Our starting design is an antibody Fv that sits against a bacterial iron-sulfur cluster carrier protein. Every structure and change in binding here is a computer's prediction, not an observation.

The target: MNSEQDKPIVEQSQPASQNTQSEVDPLELQQRIIRVLRSIFDPEIPVNIYDLGLIYKLEVQPTGEVYIRMTLTSPMCPSAATLPYEVEQKVRQVPGVKEVKLELVWDPPYHPSMMSDAARIQLGFFD

The starting design, numbered sequentially along each chain: VH: QVQLQQSGAELVRPGTSVKMSCKAAGYTFTDFFMGWIKQRPGHGLEWIGDIYLGDGLINYNEKFKVKATLTADTSSVTAYMQLSSLTSEDSAIYYCTRKDSKDGYYWGQGTLVTVSA VL: DIVMTQSPSSLAMSVGQKVTLSCKSSQSLYLVLFQRNYLAWYQQKPGQSPKMLVYFASNRASGVPDRFIGSGSGTDFTLTISSVQAEDLADYFCQQFKRYPLTFGAGTKLELK

Structure prediction before any mutation:
């Protein structure tokens, strides 16, 4: 077998190269964004929008570009213009985020089954 | 039966910090919230915050957001609360509570913190 | 914050009497989508931690005697002890768990004559 490659590891310690590339770790940046989303609450159901299941997609690039697809609990909600704006603004303020594209969608329509286990426990939905 | 085992009483000086623990003994799943409640004579019961052990979601009462820091160790099913910059107003009994999907709501025995010069 | 107001602040009763404790919230605790009132009642005996008696306004917690009856909806809630026993000497608190921060009433102290 190819036993080898022990080579070289030689990759030596590489502290000096970090300045020449995007140092944004997408997973770390995603976690920061999720923490912010967990601080934003739905006005009708008092649960944060991430655990409520309103975020259908969150894509984070190493460049700091972020794409969010989200919905609302009802298309008749008076907050339809304000909640997506709040999400976009707060995510844009996360260190490491350079640009945010947010799409508000209605398909699939929101359903309470989209809630996380944390939200179900918080609201007391017991099987 | 699930039991909440809280760390022992603390006698501490003003300006210091204290860290207390709450272990969910006899329970191996982490799909629950561990909450923290302060009780002081004349001030009733105050909710400090909670932490979901499943993924570390933390909710703070804004009143306590600077004073208290909630953490957890899922491998030992233990939650921690650290109180910083202690004053005499922090002298109280601190309870942990557990809420899970089974309608259970359990309280620990409490940790007495006494802040004395 | 949702303010919880309990009355009376204290009450002295004889064994066997019916006791009614009041709890009022500054906002409705009813969530229409889930058809629940997010209100709980707790008992705290001297020297002990609180124990849940009732959740969702009227559901008795496991192991709680039938004499403890929660009722009410919206902003007005009642805990009734249909026939007070000697072991019911305690403080009684209501708590809303609809919105953070979770908040408690100031309590009603039940004393026996």
């Amino acid at each position: 077998m190819n036993s080898e490659q022990d080579k070289p590891i030689v990759e030596q310690s590489q502290p000096a190269s970090q300045n020449t590339q995007s140092e944004v770790d997408p997973l770390e940046l995603q976690q920061r964004i999720i923490r912010v989303l967990r601080s934003i609450f739905d006005p009708e159901i008092p649960v944060n929008i991430y655990d409520l299941g309103l975020i259908y997609k969150l894509e984070v690039q190493p460049t700091g570009e972020v794409y969010i697809r989200m919905t609302l609990t009802s298309p008749m909600c008076p907050s339809a213009a304000t909640l997506p704006y709040e999400v976009e603004q707060k995510v844009r303020q996360v260190p490491g985020v350079k640009e945010v594209k947010l799409e508000l969608v209605w398909d699939p329509p929101y359903h309470p089954s989209m809630m996380s286990d944390a939200a179900r426990i918080q609201l007391g939905f017991f099987d | 039966q699930v039991q909440l085992q809280q760390s022992g009483a603390e006698l501490v000086r003003p300006g210091t910090s204290v860290k207390m623990s709450c272990k969910a003994a006899g329970y191996t799943f982490t799909d629950f919230f561990m909450g923290w409640i302060k009780q002081r004579p004349g001030h009733g019961l105050e909710w400090i915050g909670d932490i979901y052990l499943g993924d570390g979601l933390i909710n703070y009462n804004e009143k306590f957001k600077v004073k208290a820091t909630l953490t957890a160790d899922t491998s030992s099913v233990t939650a921690y609360m650290q109180l910083s910059s202690l004053t005499s107003e922090d002298s109280a009994i601190y309870y942990c509570t557990r809420k899970d999907s089974k309608d259970g709501y359990y309280w620990g025995q409490g940790t007495l913190v006494t802040v004395s010069a | 914050d949702i303010v919880m107001t309990q009355s009376p602040s204290s009450l002295a009763m004889s064994v066997g009497q019916k006791v009614t404790l009041s709890c009022k919230s500054s906002q409705s605790l009813y969530l229409v989508l889930f058809q629940r009132n997010y209100l709980a009642w707790y008992q705290q005996k001297p020297g002990q931690s609180p124990k849940m008696l009732v959740y969702f306004a009227s559901n008795r917690a496991s192991g709680v005697p039938d004499r403890f009856i929660g009722s009410g909806s919206g902003t007005d809630f009642t805990l009734t002890i249909s026939s007070v026993q000697a072991e019911d000497l305690a403080d009684y608190f209501c708590q809303q768990f609809k919105r953070y921060p979770l908040t408690f009433g100031a309590g009603t102290k039940l004393e026996l004559k």

Heavy-chain Phe33, Tyr52 and Lys99 rest on the target helix carrying Ala118, Ile121 and Gln122, while heavy-chain Asp55 and Leu57 meet target Arg38. The light chain covers two largely hydrophobic stretches of target, Phe41 to Pro46 and Leu123 to Phe125. This design is our first reference, and any variant that beats the reference replaces it.

## Variant 1

We begin with heavy-chain histidine in place of Leu57, asparagine in place of Lys99 and tyrosine in place of Lys102, plus light-chain methionine in place of Lys98. Predicted affinity falls sharply.

No reliable pose emerges. Leu57 lay against target Arg38, and Lys99 touched target Ile121 and hydrogen-bonded to the Gln122 backbone, so disturbing either may be costly.

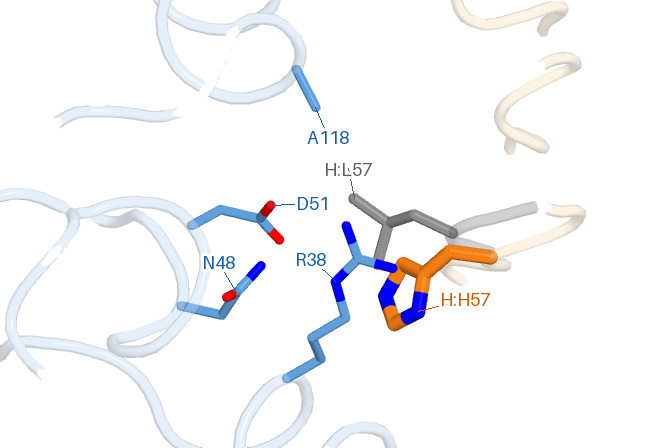
Heavy-chain histidine in place of Leu57, overlaid on the earlier pose near target Arg38 and Asp51, with the old side chain gray, the new one orange and target residues blue. Throughout, dashed lines are the polar contacts of just the one model drawn; the text counts only contacts that most of the models share.

## Variant 2

With heavy-chain alanine in place of Asp100, and light-chain tyrosine in place of Phe34 and proline in place of Tyr38, binding is expected to be greatly reduced.

The model cannot place this variant confidently. Phe34 occupied a greasy target patch of Ile45, Met115, Leu123 and Phe125, where a hydroxyl may be unwelcome. Proline also cannot supply Tyr38's hydrogen bond to the target's Leu123 backbone.

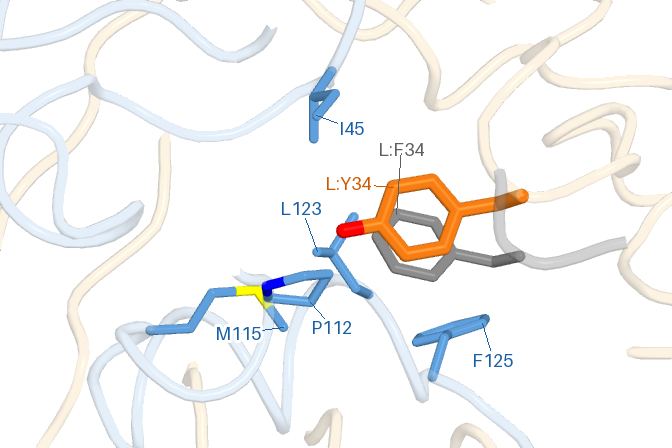
Light-chain tyrosine in place of Phe34, near target Ile45, Met115, Leu123 and Phe125.

## Variant 3

Now take light-chain leucine in place of Phe34, arginine in place of Lys98 and phenylalanine in place of Leu102. The modelled complex is tighter, and becomes the reference.

Leu34 keeps target Leu123 and Phe125, trading Ile45 and Met115 for Pro112. Lys98 only grazed the target, whereas Arg98 forms a salt bridge and a backbone hydrogen bond with target Glu44, an acid that light-chain Arg99 now pairs with too. Phe102 adds packing against target Pro46. Any of these could contribute.

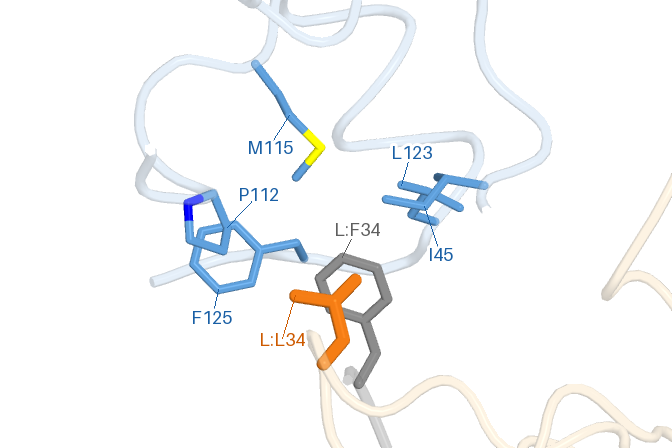
Light-chain leucine in place of Phe34, among target Ile45, Pro112, Met115, Leu123 and Phe125.

## Variant 4

With heavy-chain aspartate in place of Leu57 and methionine in place of Lys99, the binder is predicted to bind far less tightly.

An acid near target Arg38 sounds attractive, but it sacrifices leucine's packing and adds charge near heavy-chain Asp55 and target Asp51. Methionine, meanwhile, removes the positive charge beside target Ile121 and Gln122. Without a dependable pose, both explanations are guesses.

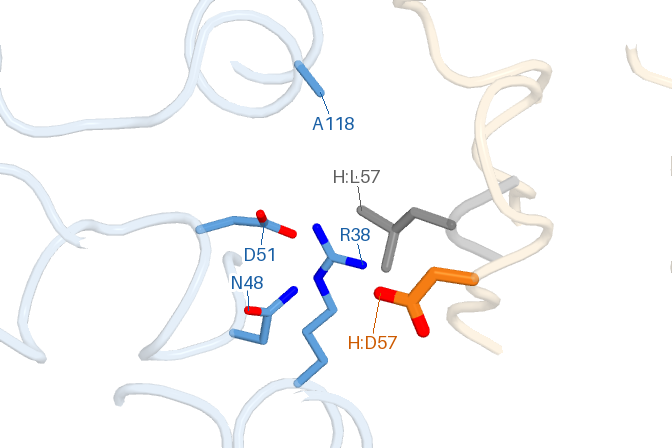
Heavy-chain aspartate in place of Leu57, near target Arg38, Asn48 and Asp51.

## Variant 5

Heavy-chain valine in place of Asp31 and asparagine in place of Ser101 seem to diminish computed affinity.

Valine only brushes target Ile121, as the aspartate did. Asparagine keeps serine's contact with target Phe126 and adds Ile121. These contacts do not explain the loss.

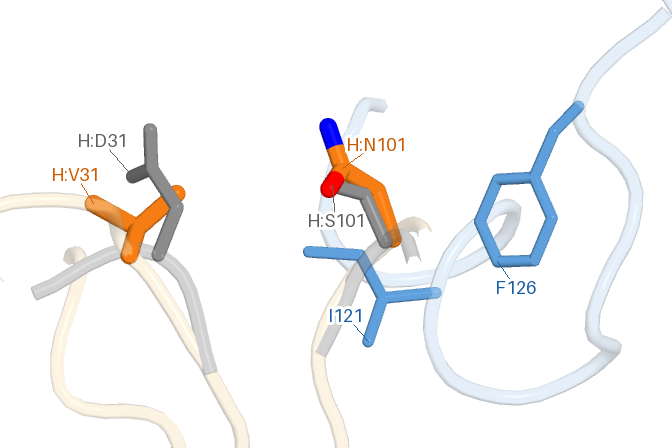
Heavy-chain asparagine in place of Ser101 and valine in place of Asp31, beside target Ile121 and Phe126.

## Variant 6

With heavy-chain tryptophan in place of Phe32, tyrosine in place of Asp55 and tyrosine in place of Leu57, predicted binding is much reduced.

No convincing pose is found. Phe32 hardly met the target, but Asp55 formed a salt bridge with target Arg38. Two neutral rings give up that pairing and may crowd the arginine.

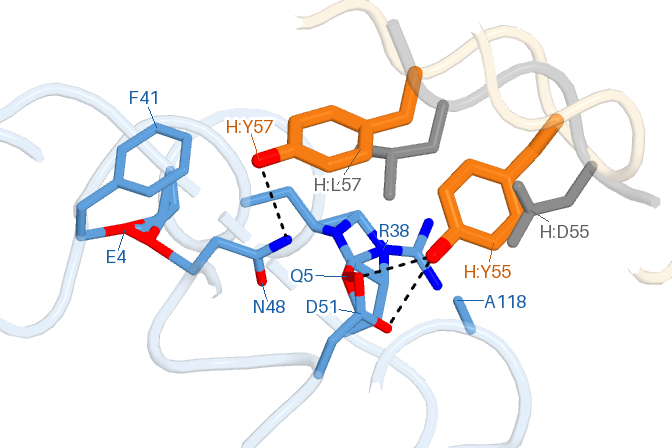
Heavy-chain tyrosines in place of Leu57 and Asp55, near target Arg38, Phe41 and Asp51.

## Variant 7

Next come heavy-chain tryptophan in place of Asp55 and tyrosine in place of Asp100, with light-chain valine in place of Phe97. The complex is expected to be far looser.

The placement is again uncertain. Asp100 and Phe97 were at the fringe of the interface, so I suspect the lost salt bridge to target Arg38, though either could help shape its loop.

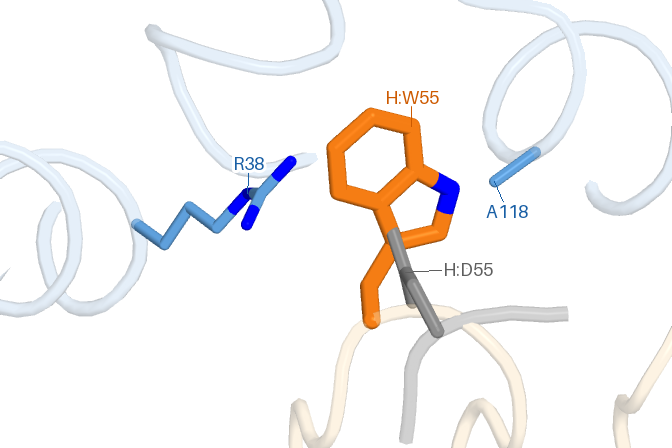
Heavy-chain tryptophan in place of Asp55, near target Arg38 and Ala118.

## Variant 8

With heavy-chain asparagine in place of Asp100 and light-chain leucine in place of Phe102, the binder appears in the model to bind less tightly.

Asparagine skims target Ile121 and Phe126 just as aspartate did. Leucine loses the ring's contact with target Pro46, and light-chain Tyr100 loses that contact too. Poorer cover of the proline is a plausible cause, although the charge change may matter.

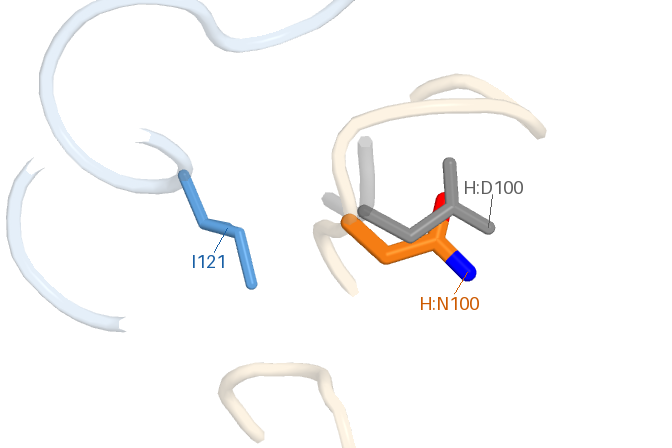
Heavy-chain asparagine in place of Asp100, beside target Ile121.

## Variant 9

Here we have heavy-chain tryptophan in place of Phe33 and tyrosine in place of Ser101, with light-chain arginine in place of Phe97 and glutamine in place of Arg99. They enhance predicted affinity, and all carry forward into the new reference.

Trp33 keeps the packing on target Ala118, Ile121 and Gln122 and adds a hydrogen bond to the Ala118 backbone, which phenylalanine cannot donate. Tyr101 offers a ring to target Phe126, while Arg97 stays peripheral. The gains apparently outweigh the loss of Arg99's bonds to target Pro43 and Glu44, and of light-chain Phe102's packing on Pro46.

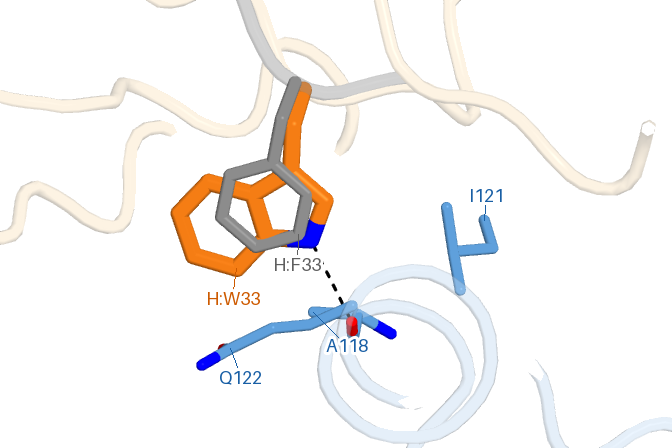
Heavy-chain tryptophan in place of Phe33, against target Ala118, Ile121 and Gln122.

## Variant 10

With heavy-chain phenylalanine in place of Trp33 and glycine in place of Tyr101, and light-chain phenylalanine in place of Tyr38 and leucine in place of Arg98, computed binding is greatly reduced.

Both phenylalanines still pack, but hydrogen bonds to the target backbone vanish: Trp33's to Ala118, Tyr38's to Leu123 and Arg98's to Glu44. Glycine gains a backbone bond to target Asp127 but lets go of Phe126. Together, this suggests that packing alone is insufficient.

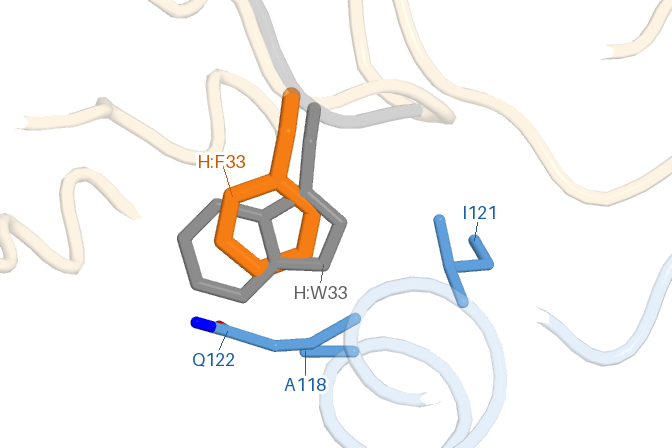
Heavy-chain phenylalanine in place of Trp33, against target Ala118, Ile121 and Gln122.

## Variant 11

Consider heavy-chain phenylalanine in place of Tyr101, with light-chain phenylalanine in place of Leu31, valine in place of Leu34 and glycine in place of Tyr38. The predicted complex is far looser.

Phe101 leaves target Phe126 for Asp117, Arg120 and Ile121, and Phe31 moves from target Ile45 to Pro46 and Leu123. Valine retains only target Phe125, and glycine makes no lasting contact. Shrinking those two side chains probably hollows out the grip around target Leu123.

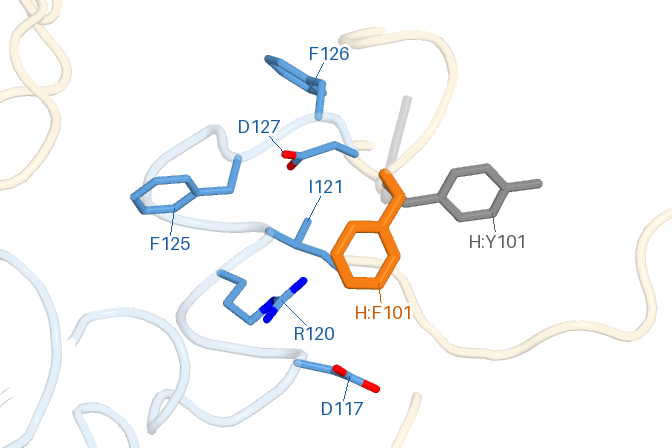
Heavy-chain phenylalanine in place of Tyr101, near target Asp117, Arg120, Ile121 and Phe126.

## Variant 12

With heavy-chain aspartate in place of Tyr52 and valine in place of Tyr101, and light-chain leucine in place of Arg36 and leucine in place of Tyr38, the binder is expected to bind much less tightly.

Asp52 gains a salt bridge to target Arg38, Val101 trades target Phe126 for Ile121, and Leu36 meets target Phe125. But the pose shifts: heavy-chain positions 33 and 52 both lose target Ala118 and Ile121, and Leu38 cannot hydrogen-bond to target Leu123. The new contacts seem poor compensation.

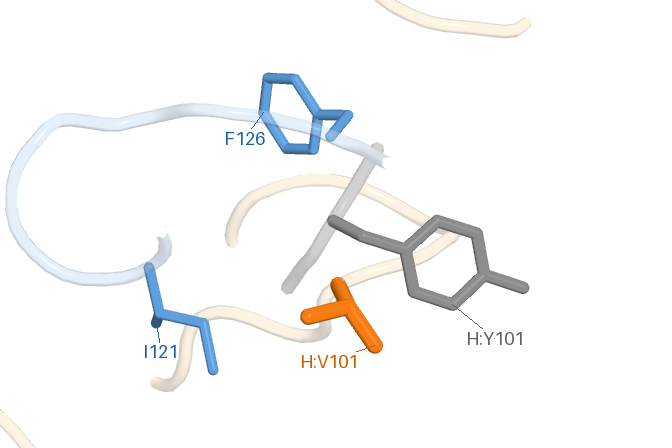
Heavy-chain valine in place of Tyr101, near target Ile121 and Phe126.

## Variant 13

Heavy-chain isoleucine in place of Tyr52 and tryptophan in place of Tyr101, with light-chain valine in place of Phe56 and leucine in place of Phe102, sharply diminish modelled affinity.

There is no trustworthy pose to inspect. The two light-chain rings made only glancing contact, so losing the tyrosines against target Ala118, Ile121 and Phe126 may matter more.

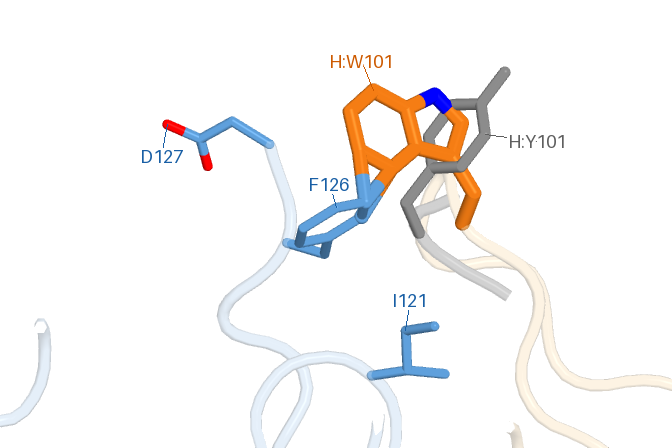
Heavy-chain tryptophan in place of Tyr101, near target Ile121, Phe126 and Asp127.

## Variant 14

With heavy-chain glutamate in place of Asp103 and light-chain methionine in place of Tyr100, predicted binding is enhanced, and this becomes the reference.

Neither acid contacts the target consistently. Methionine keeps the packing on target Phe41 and Pro46 while giving up hydrogen bonds to Gln122 and the Pro46 backbone. Its flexible side chain may fit better, but the contacts alone do not account for the gain.

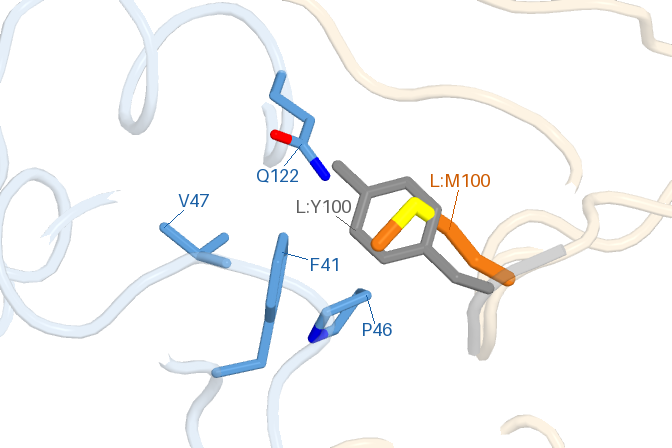
Light-chain methionine in place of Tyr100, near target Phe41, Pro46 and Gln122.

## Variant 15

Take heavy-chain leucine in place of Trp33, histidine in place of Leu57 and arginine in place of Lys99, with light-chain tryptophan in place of Leu34. The computed complex is far looser.

The model settles on no firm pose. Leucine cannot make Trp33's bond to target Ala118, and the contacts with target Arg38 and Gln122 are put at risk. Tryptophan may also be too bulky among target Pro112, Leu123 and Phe125.

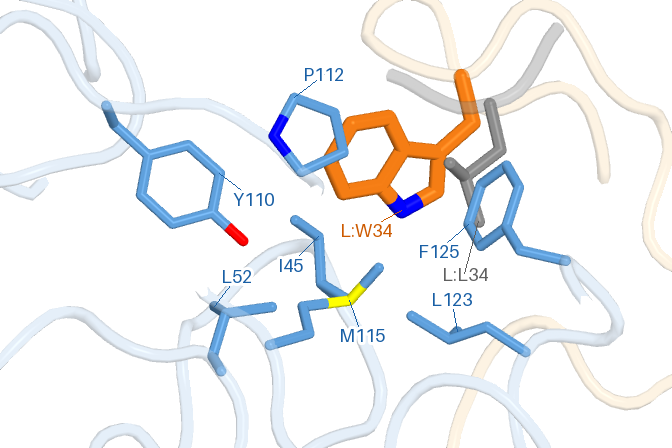
Light-chain tryptophan in place of Leu34, among target Pro112, Leu123 and Phe125.

## What the target wants

The best design is variant 14, which carries the swaps from variants 3 and 9 as well as its own. It has a confident modelled interface and is predicted to bind far better than the start.

Its sequence: VH: QVQLQQSGAELVRPGTSVKMSCKAAGYTFTDFWMGWIKQRPGHGLEWIGDIYLGDGLINYNEKFKVKATLTADTSSVTAYMQLSSLTSEDSAIYYCTRKDYKEGYYWGQGTLVTVSA VL: DIVMTQSPSSLAMSVGQKVTLSCKSSQSLYLVLLQRNYLAWYQQKPGQSPKMLVYFASNRASGVPDRFIGSGSGTDFTLTISSVQAEDLADYFCQQRRQMPFTFGAGTKLELK

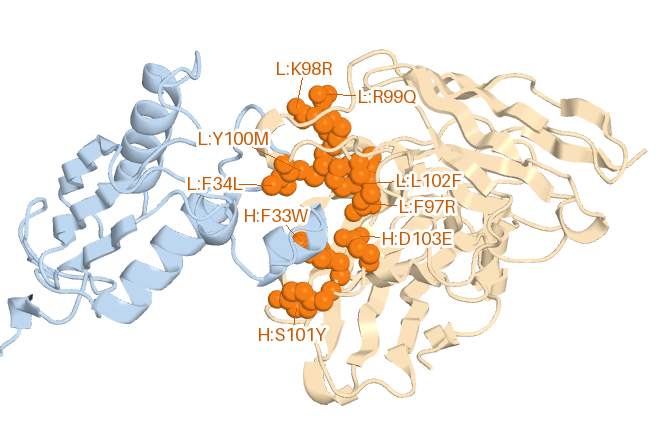
The final complex, with the target pale blue, the binder pale orange and side chains that differ from the start as orange spheres.

Since swaps always came in groups, each preference is an inference. On the heavy chain, the predictions favor Trp33 and Tyr52 against the target's Ala118 helix, Lys99 beside Gln122 and Tyr101 on Phe126. At target Arg38, they favor an acid at position 55 with leucine at 57.

On the light chain, they favor medium-sized hydrophobic side chains: leucines at 31, 33 and 34 across target Ile45, Pro112, Leu123 and Phe125, and Met100 on Phe41 and Pro46, with Phe102 alongside. Around this packing, they favor donors to the target backbone, with Tyr38 reaching Leu123, Arg36 reaching Leu123 and Gly124, and Arg98 reaching Glu44.

They argue against replacing light-chain Tyr38, putting tyrosine, tryptophan or valine at light-chain 34, or disturbing heavy-chain Tyr52, Asp55, Leu57 and Lys99. Every variant that includes one of those changes is predicted to bind far more weakly.